# Substitutions at the interface of a minibinder with HSDR_N

Target, the type I restriction enzyme R protein N terminus (HSDR_N) from Bacillota: MKKEFYQRKINDIITKCPIEAGVEILVYRLLDECIDDTKLSLVDINRIWKNQDERLITDGGVPDIAVLSNDFVFKDTDKGKCYGFVEVKSTEISLRETEKFLGESKNVEHFIYTNGLVWKYYKGNKLEKEYNLIKGKKLPYSISPVEIDEHEFIELQSFIKTIKWNN

Starting design, a 69-residue minibinder: SKAEFQLLRSAVWRKIHADLKAELERRGVSPEEIAEILEKVHDILQDITDPMEDALEEEDKEAYERYGQ

Predicted complex (target, then binder):
């Protein structure tokens, strides 16, 4: 994904409708470009219910996005695996290790936590990588446009392409 | 709804931060100190509203399970 596209989209969210649902759409699109779909399925699960499929439910609730095996079949626990989760927050929310976060991240090997501006990757419940995409400083809740750091953005995408989800 | 809560939170927090920033500037506080104060206020506000958002998510799930059966 090009930095200018991501920058335009994240700024549209900030100024026009600053809810996490918009951030989730942008995050999904970036991940979908980076993850090898010949081996993995990237699926929005945000709207499923806790009693629908136990592999997608955590002590913190249902995460936003799942990284699944290609043979995963909904409600068929003998078919497929969940390799990891992605939790998305509004751009204005600092990424904290809340009870919800701890519940969602503790039982998966791979976990991505992001507000669209900061991206954190946890491996085995330990913070492994962190990317702050903002070039310069942004005051909390400022509506001033953010500038995305191109180097950080390239490094983020390169790193996501290296994640071994199925191990 | 969770989206309505997020929009209200954003509107309220943006107003608080804008008005506080303007007052601190009027008093001659340095930009660096203003940023530190605003980040601290943001932390306080998030400590208050994160549990509210989590409670709303849990209530929505319970209501759906009750009526979806």
């Amino acid at each position: 994904m090009k930095k200018e596209f991501y920058q335009r989209k994240i700024n549209d969210i900030i100024t026009k409708c600053p809810i996490e649902a918009g951030v989730e759409i942008l995050v999904y699109r970036l991940l979908d470009e980076c993850i090898d779909d010949t081996k993995l399925s990237l699926v929005d699960i945000n709207r499923i219910w806790k009693n629908q499929d136990e592999r997608l439910i955590t002590d913190g609730g249902v995460p936003d996005i799942a990284v699944l095996s290609n043979d995963f079949v909904f409600k068929d626990t003998d078919k497929g695996k969940c390799y990891g989760f992605v939790e998305v927050k509004s751009t204005e929310i600092s990424l904290r290790e809340t009870e919800k976060f701890l519940g969602e991240s503790k039982n998966v090997e791979h976990f991505i936590y992001t507000n669209g501006l900061v991206w954190k990757y946890y491996k085995g419940n330990k913070l492994e990588k962190e990317y702050n995409l903002i070039k310069g400083k942004k005051l909390p809740y400022s509506i001033s446009p953010v500038e995305i750091d191109e180097h950080e953005f390239i490094e983020l995408q390169s790193f996501i392409k290296t994640i071994k989800w199925n191990n | 709804s969770k989206a309505e809560f997020q929009l209200l939170r954003s509107a309220v927090w943006r107003k608080i931060h804008a008005d506080l920033k303007a007052e601190l500037e009027r008093r001659g506080v340095s930009p660096e100190e203003i940023a530190e104060i605003l980040e601290k206020v943001h932390d306080i506000l998030q400590d208050i509203t994160d549990p509210m958002e989590d409670a709303l998510e849990e209530e929505d799930k319970e209501a759906y399970e009750r009526y979806g059966q």

All structures and binding effects described here were computed, not measured.

Two binder helices lay against a site formed largely by target loops. The target offered nonpolar surfaces at P18 and I19, at W49 and along L139, P140 and Y141, with charges at E20, E92, R96 and K100. Each trial modified the best design so far and was compared with it.

## Charged residues and the rim

Trial 1 combined K2→A, E53→F and E57→M. Binder K2 and E57 had formed salt bridges with target E20 and K100, respectively, while binder E53 sat near the like-charged E20. The computed call was that binding was sharply down. The variant could not be placed reliably on the target. Losing the salt bridges may have contributed, but no substitution could be singled out.

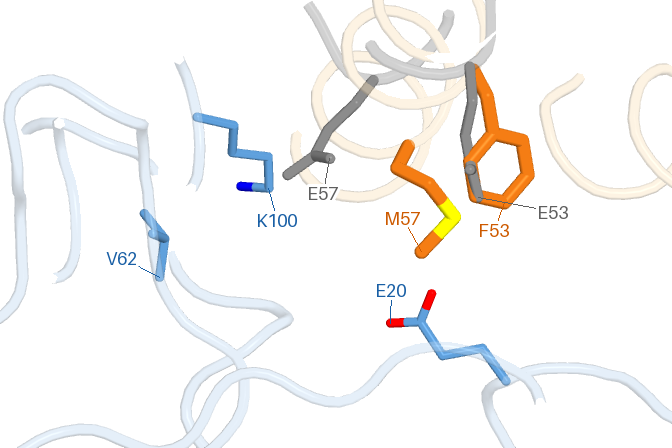
E57→M and E53→F near target E20, V62 and K100, with old side chains gray, new ones orange and target residues blue. In every panel, a dashed line is a polar contact in that particular model; the text follows the consensus of the predictions, so the two can differ.

Trial 2 made E57→D alone, shortening the acid paired with target K100. If tested, it was expected to come out about level with the starting design, which was retained. D57 kept the salt bridge, suggesting that either acid could reach the lysine.

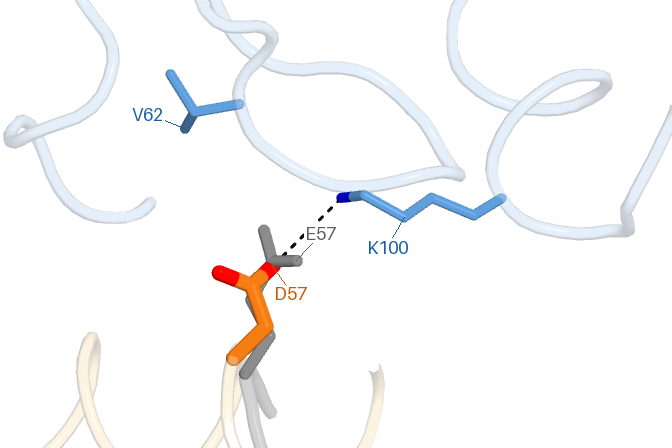
E57→D with target V62 and K100.

Trial 3 introduced A3→S and K61→R, at positions that had only grazed target I19 and W49, respectively. This yielded a binder predicted to grip about as firmly, and it was not kept. S3 remained marginal, while R61 settled against target K50 without evident benefit.

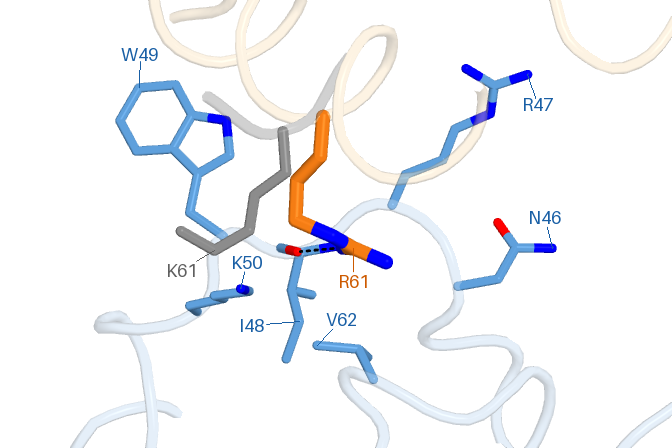
K61→R with target N46, W49, K50 and V62.

## The center of the site and its flanks

Trial 4 paired R14→L with D50→Q. Binder R14 had formed a salt bridge with target E92, hydrogen-bonded to the I14 backbone and lain against P18, Y141 and I143. Binder D50 had merely brushed target I93, R96 and T98. With these substitutions, the modelled association seemed to deteriorate. L14 touched target S142 and I143, Q50 made little contact, and the binder shifted. Leucine cannot reproduce arginine's polar bonds, a plausible cause, although its effect was not isolated.

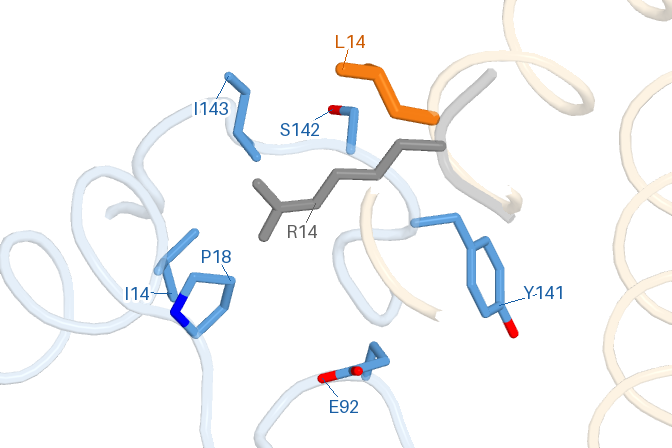
R14→L with target I14, P18, E92, Y141, S142 and I143.

Trial 5 comprised L7→W, R9→Q and D47→S. Binder L7 had rested on target P18 and I19, R9 had lain against target I93, and D47 had paired with target R96. Were the binder to take these on, the predicted result would be a large loss of binding. No dependable bound arrangement emerged, so crowding by tryptophan and removal of the salt bridge remained only possible explanations.

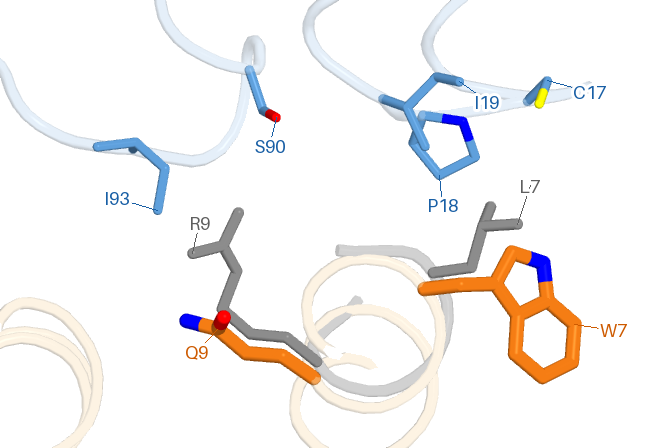
L7→W and R9→Q, overlaid on the earlier design's pose, with target P18, I19 and I93.

Trial 6 made L7→T, R14→K and E39→K, altering the leucine on target P18 and I19, the arginine paired with target E92, and a glutamate against target P140. The prediction was that these likely made a looser binder. T7 and K39 scarcely reached the target, K14 retained only target Y141, and binder S10 lost its hydrogen bond to E92. Positive charge alone appeared insufficient to preserve arginine's contacts, though any of the substitutions could have contributed.

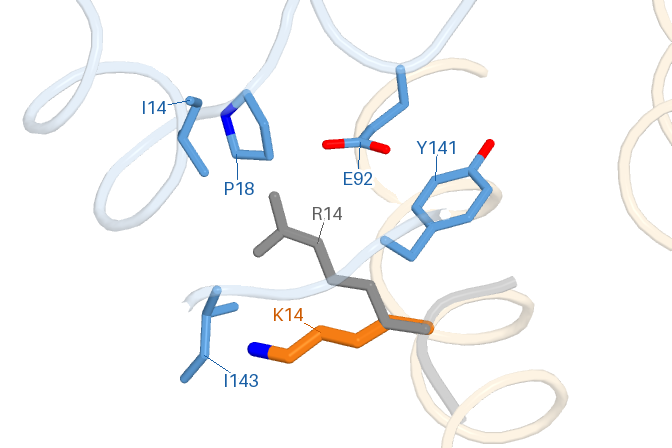
R14→K with target I14, P18, E92, Y141 and I143.

Trial 7 combined A3→N, Q46→G and E57→Q. Binder Q46 had lain along target I93, S94 and R96, hydrogen-bonding to the S94 backbone, while A3 had grazed target I19 and E57 had paired with target K100. Here the computed call was that binding was down. N3 gained packing against I19, but G46 and Q57 made only faint contact. The losses on helix 2 probably outweighed that gain.

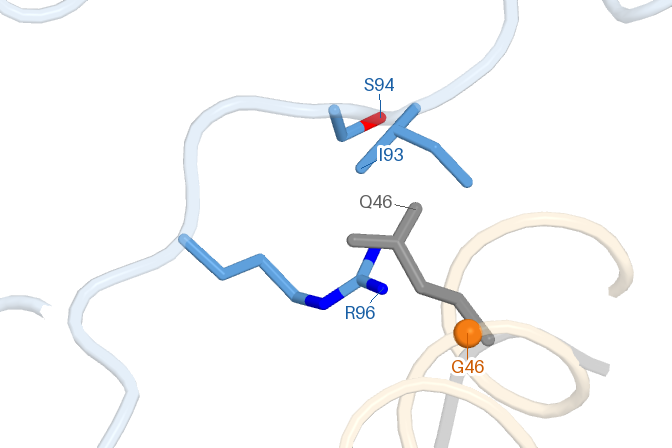
Q46→G with target I93, S94 and R96.

## The Y141 loop and the outer contacts

Trial 8, still on the starting design, introduced H17→F and D54→E. Binder H17 had rested against target P140 and Y141, and D54 had hardly reached target K100. If tested, the variant was expected to come out ahead, and it became the best design so far. F17 kept the same partners, while E54 hydrogen-bonded to target T98 and lay against K100. A nonpolar ring may have suited the proline and tyrosine better, and the longer acid reached farther, but their contributions could not be separated.

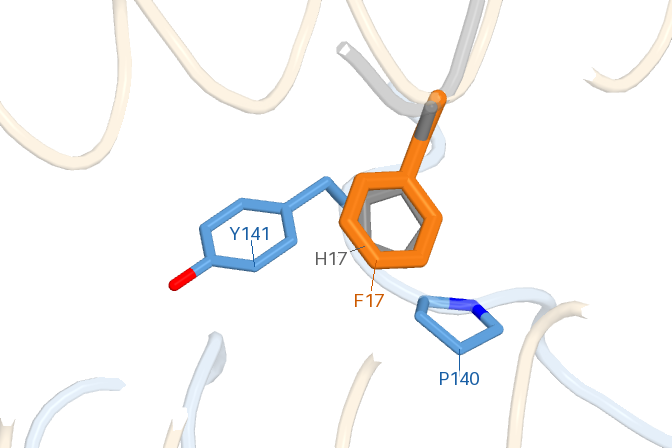
H17→F with target P140 and Y141.

Trial 9 made K2→R and Y64→F. Binder K2 had paired with target E20 near the like-charged K89, and Y64 had leaned on target W49. The resulting binder was predicted to grip about as firmly as the best design so far, and was not adopted. R2 kept the salt bridge and F64 the packing, suggesting that the tyrosine hydroxyl mattered little.

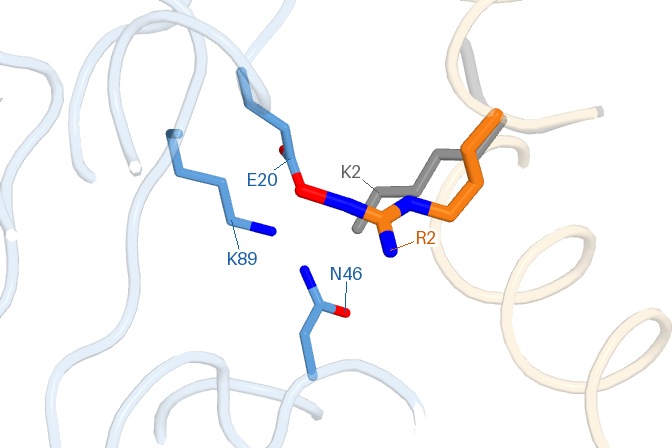
K2→R with target E20, N46 and K89.

Trial 10 brought together K21→L, E57→D and K61→R. Binder K21 had touched target L139, E57 had paired with target K100, and K61 had sat near that same positive charge. The modelled association seemed to improve, and all three were carried forward. L21 lay against L139, D57 kept the salt bridge, and R61 contacted target W49 and V62 and hydrogen-bonded to the N46 backbone. Better nonpolar matching and relief of repulsion were both plausible. E57→D and K61→R had appeared in neutral trials, which hinted at L21, but the background had since changed.

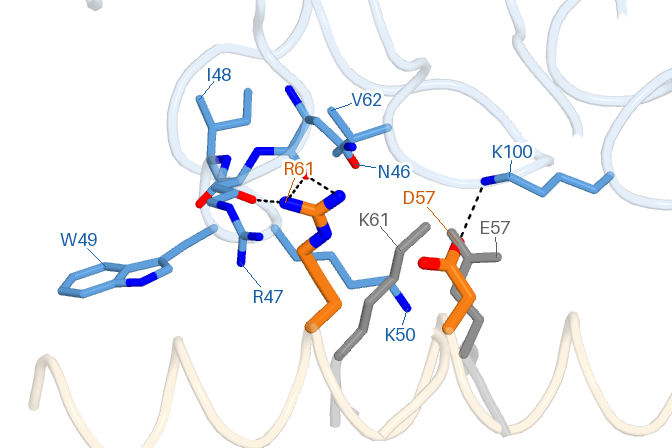
K61→R and E57→D with target N46, W49, V62 and K100.

Trial 11 applied L7→E and D47→I, where the leucine had touched target I19 and the aspartate had paired with target R96. Were the binder to adopt them, a loss of binding would be expected. E7 found no stable partner, I47 met R96 without a salt bridge, and binder Q6 lost its packing on I19 and its hydrogen bonds to target E20. Both substitutions appeared mismatched, putting charge by a nonpolar surface and hydrocarbon by a charge.

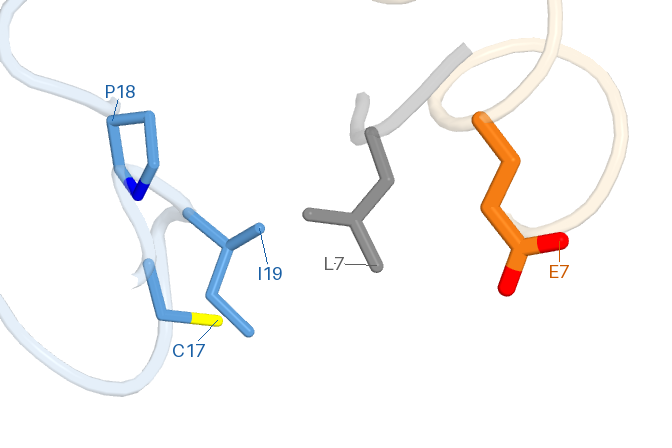
L7→E with target C17, P18 and I19.

Trial 12 made only W13→M, replacing a ring that lay against target Y141. By prediction this likely made a tighter binder, and it was carried forward. M13 also lay against Y141, and no contact was gained, so the contacts did not explain the improvement. The smaller, flexible side chain may simply have fitted more easily.

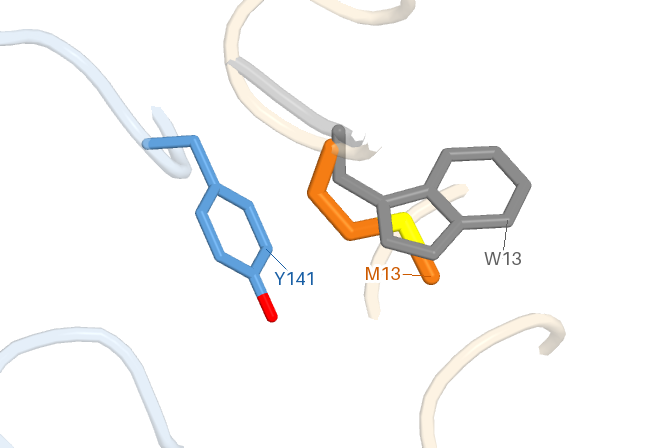
W13→M with target Y141.

## Around target E92, R96 and W49

Trial 13 combined R9→Q, L21→M and D50→E. Binder R9 and L21 had touched target I93 and L139, respectively, and D50 had by now paired with target R96. The computed call put binding down. Q9 hydrogen-bonded to target Y141, and E50 kept its salt bridge while adding target T98, but M21 only skimmed L139. Binder S10 and R14 also lost their polar bonds to target E92, which may have cost more than the new contacts returned.

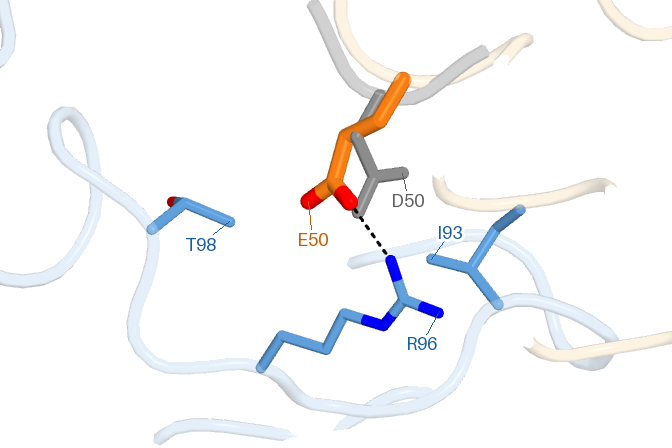
D50→E with target I93, R96 and T98.

Trial 14 made Y64→I, at the position resting on target W49. If tested, it was expected to finish about level with the best design so far, so Y64 stayed. I64 still touched W49, suggesting that this contact did not require an aromatic ring.

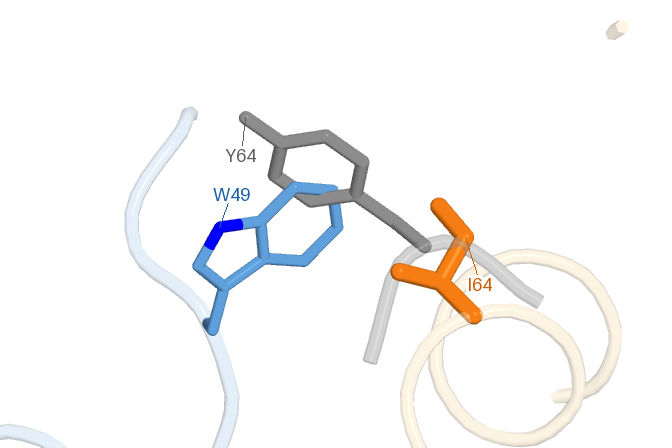
Y64→I with target W49.

Trial 15 paired S10→D with F17→L. Binder S10 had hydrogen-bonded to target E92, and F17 had covered target P140 and Y141. The pair yielded a binder predicted to grip far less firmly. D10 hydrogen-bonded to Y141 instead, L17 retained only Y141, and binder K2 lost its salt bridge with target E20. Repulsion from E92 and reduced cover of P140 were both plausible causes.

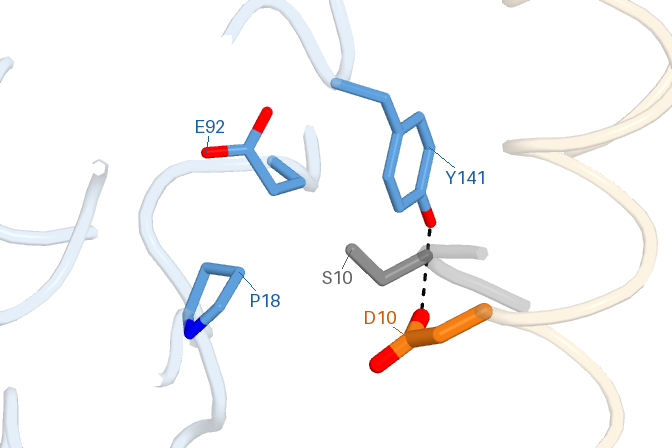
S10→D with target P18, E92 and Y141.

Trial 16 comprised F17→T, H42→W and D50→Y. Binder F17 and H42 had both lain against target P140 and Y141, H42 had hydrogen-bonded to the target E92 backbone, and D50 had paired with target R96. The modelled association seemed to deteriorate greatly. T17 made only glancing contact, W42 kept the packing without the hydrogen bond, and Y50 traded the salt bridge for contact with target T98. Binder L21 and E39 also came away from target L139 and P140, suggesting a weakened hold on that loop.

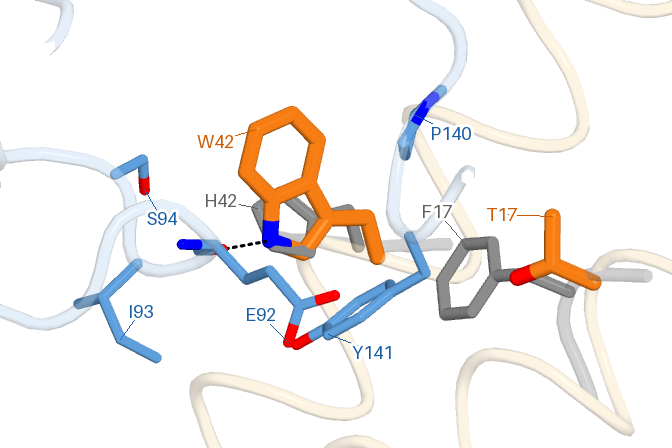
H42→W and F17→T with target E92, P140 and Y141.

## The interface as a whole

The best design overall came from trial 12 and carried W13→M, H17→F, K21→L, D54→E, E57→D and K61→R. It was predicted to bind far better than the starting design, and its interface was modelled with confidence.

Final design: SKAEFQLLRSAVMRKIFADLLAELERRGVSPEEIAEILEKVHDILQDITDPMEEALDEEDREAYERYGQ

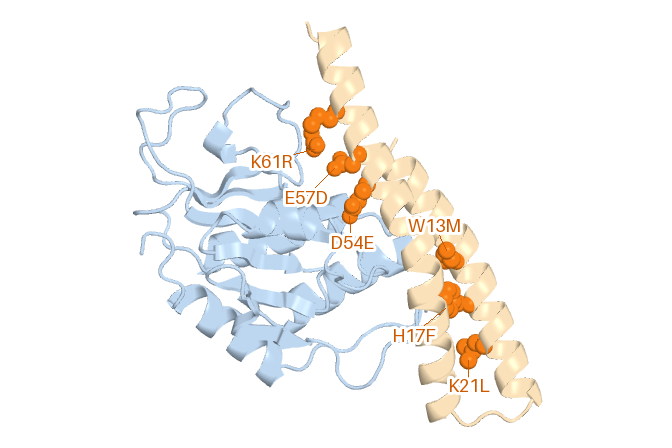
The final complex, with the target pale blue, the binder pale orange and side chains that differ from the start as orange spheres.

The predictions favored nonpolar side chains against the target's L139 to Y141 loop: methionine at binder position 13, phenylalanine at 17 and leucine at 21. Only the methionine's benefit was isolated. Beside these, they favored keeping binder S10, R14 and H42 bonded to target E92, and binder Q46 to the target S94 backbone. Binder L7 and Q6 covered target I19 and E20.

Elsewhere, the predictions favored complementary charge: acids at binder 47 and 50 for target R96, acids at 54 and 57 near target K100, and a base at 2 for target E20. Binder position 64 tolerated aromatic or aliphatic side chains. Although the evidence came from combined substitutions, the predictions argued against acids at binder 7 or 10, replacing R14, shrinking F17 or Q46, enlarging H42, and removing the acids that faced target R96 and K100.